The target was the histidine-containing phosphotransfer protein from Triticeae.

Target sequence: MSAAALRAQLNALVTSMFATGTVDEYFQYLQSMDEDGSTGPGLVAEVINLFIGNANGIINDIAGLLNEPVPDFDKVDDLVHRLKGCSCSVGAKKVNLSCMHFNQYIEARSKEGCLMALALLRNEFCDVCNKFQTMMQLEQQIAAYGPN

Starting minibinder sequence: MTKWERLISLMSKVDNEEARYFLSLAEEGASEEDEETFREIALYFIALLYRIAKKYGDEEAKRGAKEVRALL

The predicted pose of the binder on its target:
Amino acid sequence: MSAAALRAQLNALVTSMFATGTVDEYFQYLQSMDEDGSTGPGLVAEVINLFIGNANGIINDIAGLLNEPVPDFDKVDDLVHRLKGCSCSVGAKKVNLSCMHFNQYIEARSKEGCLMALALLRNEFCDVCNKFQTMMQLEQQIAAYGPN
Amino acid sequence: MTKWERLISLMSKVDNEEARYFLSLAEEGASEEDEETFREIALYFIALLYRIAKKYGDEEAKRGAKEVRALL
Repeated sequence: MSAAALRAQLNALVTSMFATGTVDEYFQYLQSMDEDGSTGPGLVAEVINLFIGNANGIINDIAGLLNEPVPDFDKVDDLVHRLKGCSCSVGAKKVNLSCMHFNQYIEARSKEGCLMALALLRNEFCDVCNKFQTMMQLEQQIAAYGPN
Repeated sequence: MTKWERLISLMSKVDNEEARYFLSLAEEGASEEDEETFREIALYFIALLYRIAKKYGDEEAKRGAKEVRALL
């Protein structure tokens, strides 16, 4: 596959992520980090990988808390706020919205509601994670062609 | 001045709820001096500063981001 074809695929993926609301304008601001700091390591990829790792860990911790007979909803609330912050940092709009929906069930102290919210959150996280990983793989393949 | 003290100083200049959250994490992390924690907090703060710089045309935030990057 040519570098031009790979770049077209990358552009289509990013355009789709904006069009479907997977990411918002904060993702655009994140992307600008590499425009000025292109002489250093890929900061955008570092922040995205940090988000993926942190979000996965936070989601697993929420799942563990909700598996207890009487969940500690205050700790769940803290973790959901952390995840909301991480999602905002990378512009993961649907993950951010899923965190906002979580809050109503935490306030209600509804274990069943929180479990439903967690399932939806996992789906949105897995979706954006796959898209980010595909995006970074395309960027790496394009970089391998070099300027020639 | 330690890299933790420099990071905390830069965070203190940002009047933003997200920055205050990162500041609290950095103050806890400084007592443990964990390098991985420092890098994680710094990267998120760099992302915040670039967001502020782009959204508001804030050149001071951009300079701050470069200063935090230099600590990595």

Every structure and outcome here came from prediction, not experiment.

The first trial, Y21Q, F22A and K62D, was likely detrimental to binding relative to the starting design, which remained the parent, our best design so far. The binder lost Tyr21's hydrogen bond to target Arg82, Phe22's faint contact with target Ser89, and Lys62's salt bridge to target Asp36. New hydrogen bonds elsewhere apparently did not compensate.

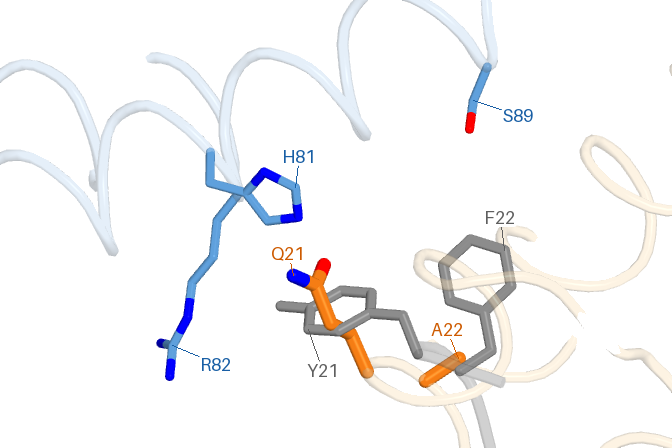
Y21Q and F22A near target His81, Arg82 and Ser89, with old side chains gray, new ones orange and target residues blue. Each close-up shows one of several predicted models, with close polar atoms joined by dashes; the text counts only contacts that most of the models share.

Next, the variant carrying E40V, Y50D and R51V was predicted to bind far less strongly than the parent. The binder's Glu40 had rested on target Leu50, Tyr50 on target Met33, and Arg51 on target Tyr26 and Tyr29. The variant could not be placed reliably, perhaps because shortening all three side chains removed too much packing.

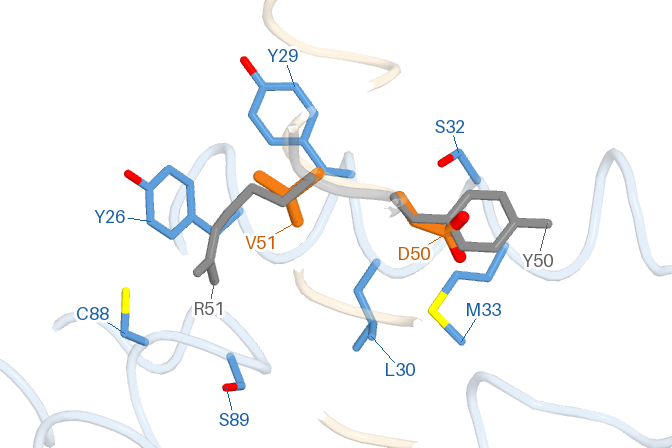
R51V and Y50D laid onto the parent's pose, near target Tyr26, Tyr29 and Met33.

Swapping in Y21W, Y44M and K62R gave a weaker predicted binder. Trp21 still reached target Arg82, and Arg62 kept the salt bridge. Suspicion therefore fell on binder position 44: tyrosine had covered the target's Leu50, Cys86 and Ser89 and hydrogen-bonded to its Asn54, whereas methionine, lacking ring and hydroxyl, only grazed Leu50.

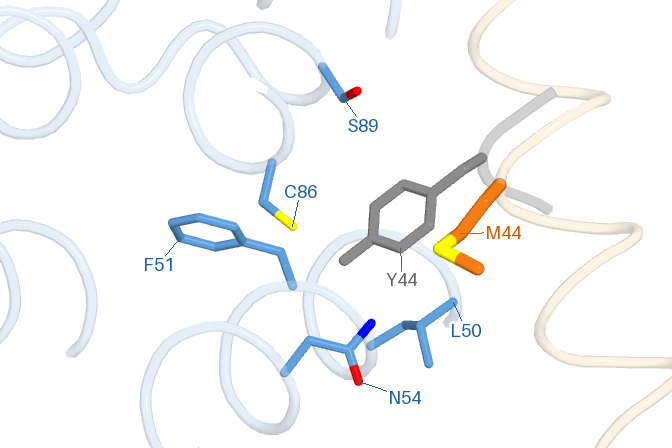
Y44M among target Leu50, Asn54, Cys86 and Ser89.

With F22E, I46F and K62V, affinity was estimated to be lower than the parent's. Binder Phe46 settled against target Met33 and Leu43, which isoleucine had hardly reached. But the binder's Glu22 and Val62 found no lasting partners, and losing the bridge to target Asp36 may have outweighed the added packing.

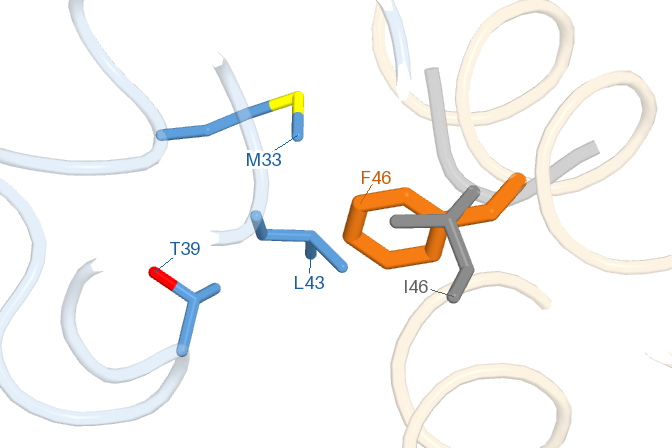
I46F beside target Met33, Thr39 and Leu43.

Y50E with R51Q likely disfavored complex formation. Both binder positions kept their packing partners, and Gln51 added hydrogen bonds to the target backbone at Cys88 and Ser89. However, the binder's Lys62 salt bridge disappeared, and a charged glutamate plausibly suited the target's nonpolar Met33 less than a ring had.

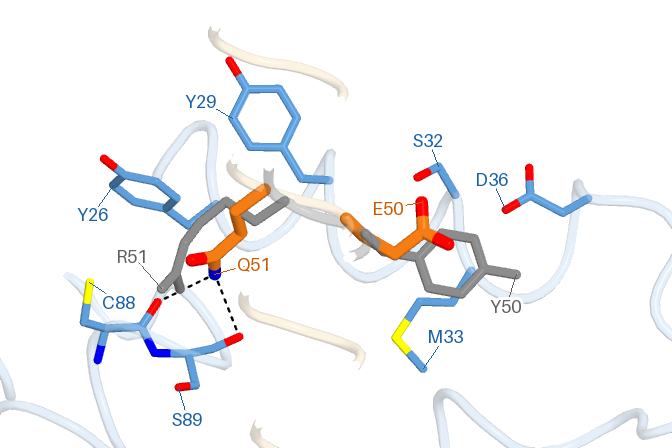
R51Q and Y50E near target Tyr26, Tyr29, Met33, Cys88 and Ser89.

For A47V, the computed outcome was positive for binding, and this variant became the parent. The binder's alanine had only skimmed the target's Leu30, Met33 and Val47. Valine nestled against all three, suggesting that its extra methyl groups filled a hydrophobic gap. Binder Arg69 also gained a salt bridge to target Glu46.

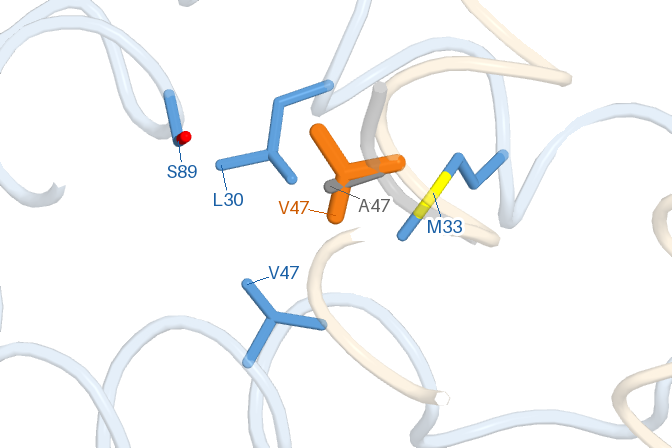
A47V among target Leu30, Met33, Val47 and Ser89.

Relative to that parent, E40T with V47W was likely very detrimental to binding. The binder's Glu40 had lain against target Leu50, and its Val47 in the hydrophobic patch. Now no trustworthy arrangement emerged. Tryptophan may have been too bulky, though this trial could not separate the two mutations.

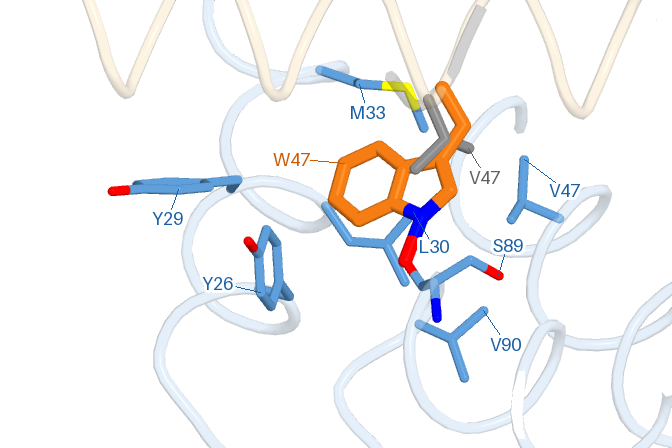
V47W with target Tyr26, Tyr29, Leu30, Met33 and Val47.

The E18I, L43H and R51F variant was modelled as binding far less strongly than the parent. Binder Glu18 had brushed target Ser89, while Arg51 had hydrogen-bonded to that residue's backbone and leaned on target Tyr26 and Tyr29. The binder's Leu43 had sat against target Glu46, Val47 and Leu50, a largely greasy site that polar histidine might suit poorly. Without a dependable structure for the variant, that remained conjecture.

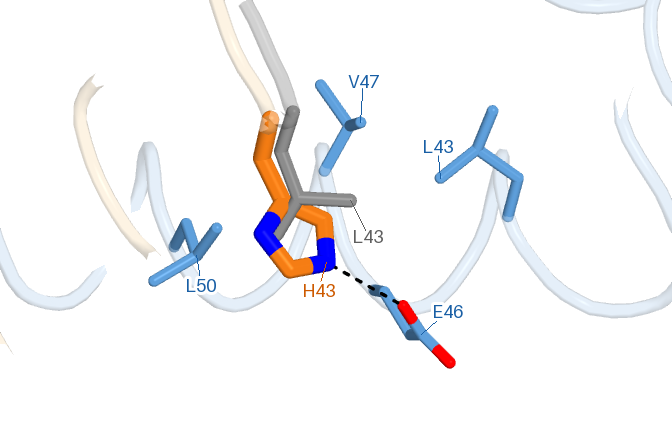
L43H with target Leu43, Glu46, Val47 and Leu50.

With E18D swapped in, the binder was predicted to end up weaker. Aspartate kept the charge but shortened the reach, and the light touch on target Ser89 vanished, as did the bridge from binder Arg69 to target Glu46. These changes offered only a partial explanation.

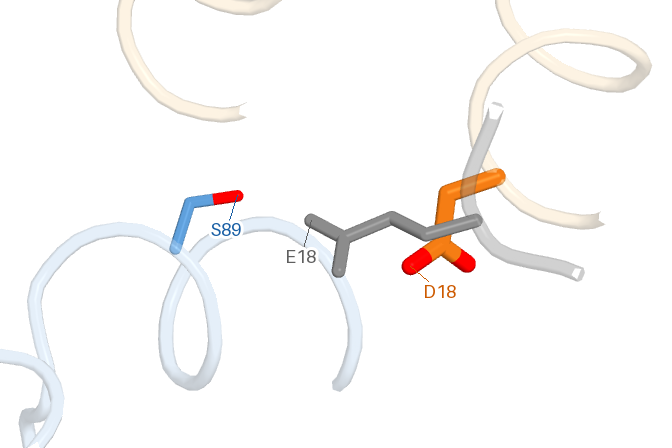
E18D near target Ser89.

The R51I variant's estimated affinity was far lower than the parent's. Isoleucine still met target Tyr26 and Tyr29, but could not hydrogen-bond to the backbone of target Ser89, and the binder's Arg69 bridge was lost again. The site seemed to prefer arginine's long, polar-tipped side chain to a short, branched one.

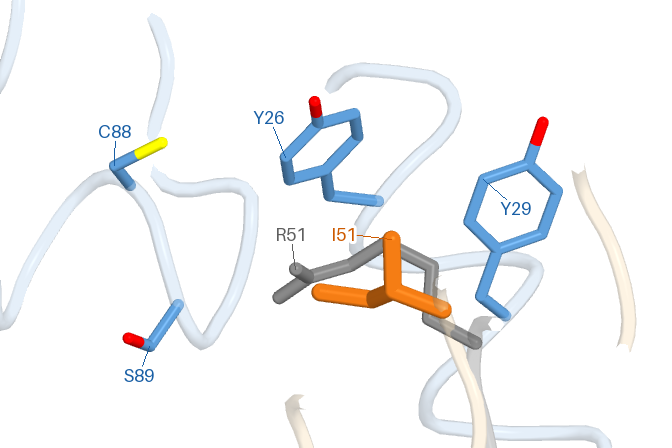
R51I beside target Tyr26, Tyr29, Cys88 and Ser89.

Y44W with R51F likely left complex formation about unchanged, so the parent stayed. Binder Trp44 kept tyrosine's contacts, including the hydrogen bond to target Asn54, and also reached target Phe51 and Val90. The binder's own Phe51 stayed on the two target tyrosines but gave up the backbone hydrogen bond, and its Arg69 bridge went too. A gain may have cancelled a loss, or both rings may simply have been tolerated.

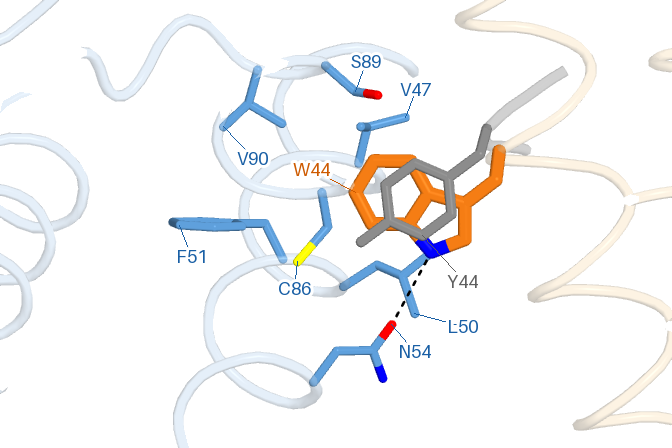
Y44W among target Leu50, Phe51, Asn54, Cys86, Ser89 and Val90.

Computed against the parent, A53H, K54G and K55M came out positive for binding, and all three were carried forward. Binder Met55 lay against both target Tyr26 and Tyr29, where lysine had met only Tyr29. The binder's Gly54 gave up most of its contact, His53 made nothing steady, and Glu18 gained a hydrogen bond to target Ser89, while the Arg69 bridge dropped away. Flexible, nonpolar methionine on aromatic rings was a plausible source of the gain, though it was never tested alone.

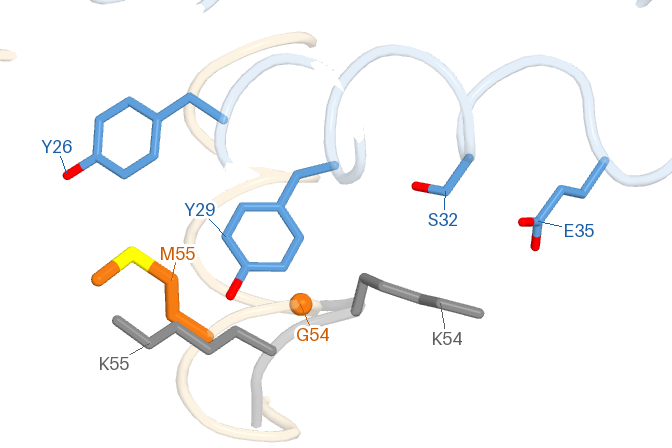
K55M and K54G near target Tyr26, Tyr29 and Ser32.

Introducing E40S, L43M and K62E left a weaker predicted binder. Its Ser40 and Met43 kept the packing partners of the residues they replaced. Glu62, however, put a negative charge beside target Asp36, so a salt bridge probably turned into a repulsion.

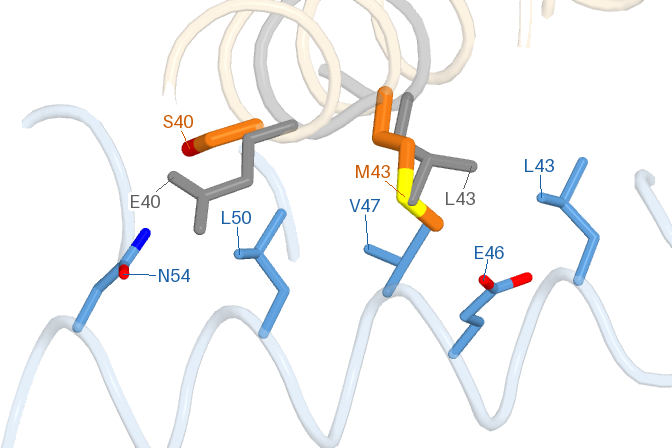
L43M and E40S beside target Leu43, Glu46, Val47 and Leu50.

For F22Y with G64I, affinity was estimated to be higher, making this the new parent. Binder Tyr22 just reached target Ser89, and Ile64 had no lasting target contact, so direct contacts explained little. Elsewhere, binder Arg39 gained packing against target Glu46 and binder Glu40 a hydrogen bond to target Asn54, while Glu18 lost its bond to the target. Replacing a helical glycine may have steadied the binder's fold.

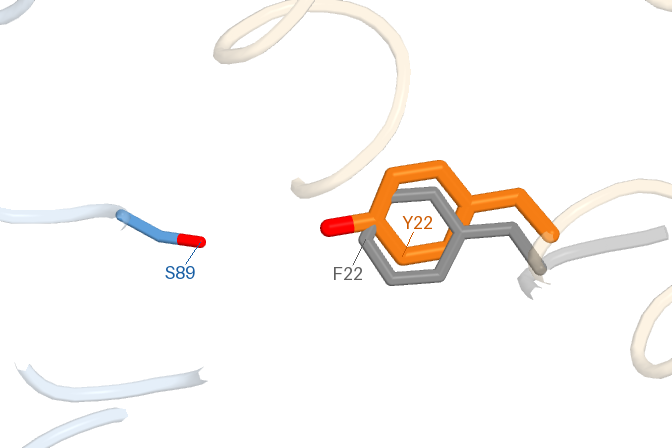
F22Y near target Ser89.

V47W, this time alone, likely disfavored complex formation by a wide margin. Tryptophan kept the target's Leu30 and Met33 and spread to its Tyr26, Tyr29 and Ser89, even adding a backbone hydrogen bond, but lost target Val47. The binder's Arg39, Glu40 and Ile46 each lost an interaction as well, suggesting that the oversized ring disturbed the seating of their helix.

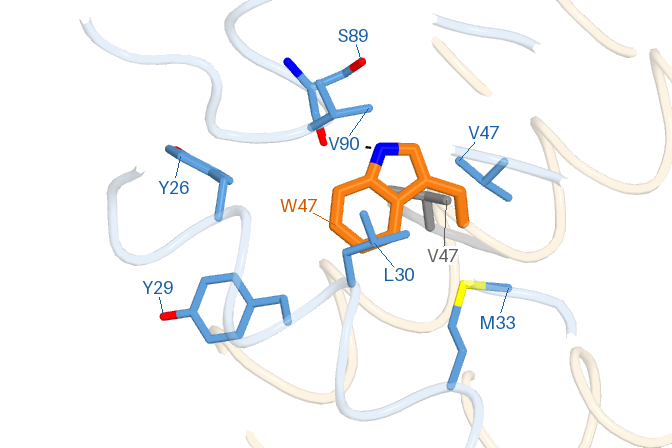
V47W among target Tyr26, Tyr29, Leu30, Met33, Val47 and Ser89.

E40P, L43F and R51Q together were likely very detrimental to binding relative to the parent. All three binder positions kept their packing partners, and Phe43 added target Leu43. But Pro40 lost the hydrogen bond to target Asn54, and binder Arg39 no longer pressed against target Glu46. Proline may also have distorted the helix, though its share was not isolated.

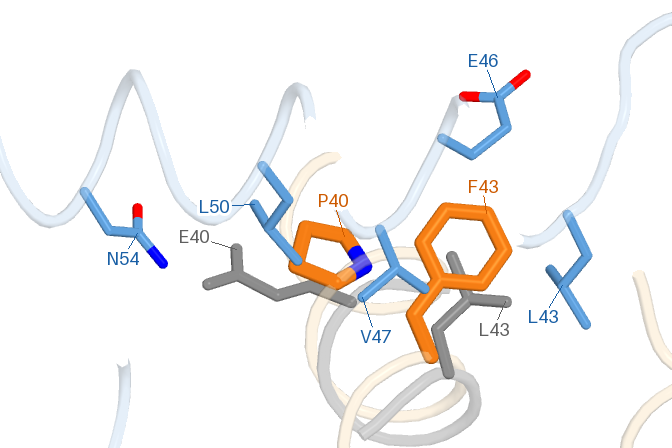
L43F and E40P beside target Leu43, Glu46, Val47, Leu50 and Asn54.

The best design overall thus carried F22Y, A47V, A53H, K54G, K55M and G64I. It was predicted to bind far better than the start, with a confidently modelled interface.

Final sequence: MTKWERLISLMSKVDNEEARYYLSLAEEGASEEDEETFREIALYFIVLLYRIHGMYGDEEAKRIAKEVRALL

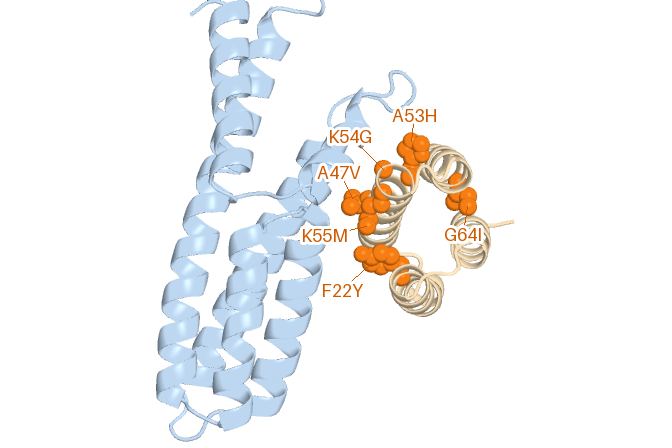
The final complex, with the target pale blue, the binder pale orange and side chains changed from the start as orange spheres.

So what did this target want? The predictions favored an interface carried by the binder's third helix, with compact, hydrophobic valine at 47 against target Leu30, Met33 and Val47. Around it, they favored leucine at 43 on target Val47 and Leu50, a hydrogen-bonding aromatic at 44 and glutamate at 40 toward target Asn54, and Ile46 and Tyr50 over target Met33. The target's Tyr26 and Tyr29 were well served by the binder's long Arg51 and Met55. Positive charge suited binder position 39, opposite target Glu46, and apparently 62, near target Asp36, although that bridge was absent from the final interface.

The predictions argued against tryptophan at binder position 47, isoleucine at 51 and aspartate at 18. From combined mutations only, they also cautioned against acids at 50 or 62, methionine at 44, histidine at 43 and proline at 40. Above all, they favored side chains that fit the available space, since touching more of the target was often not enough.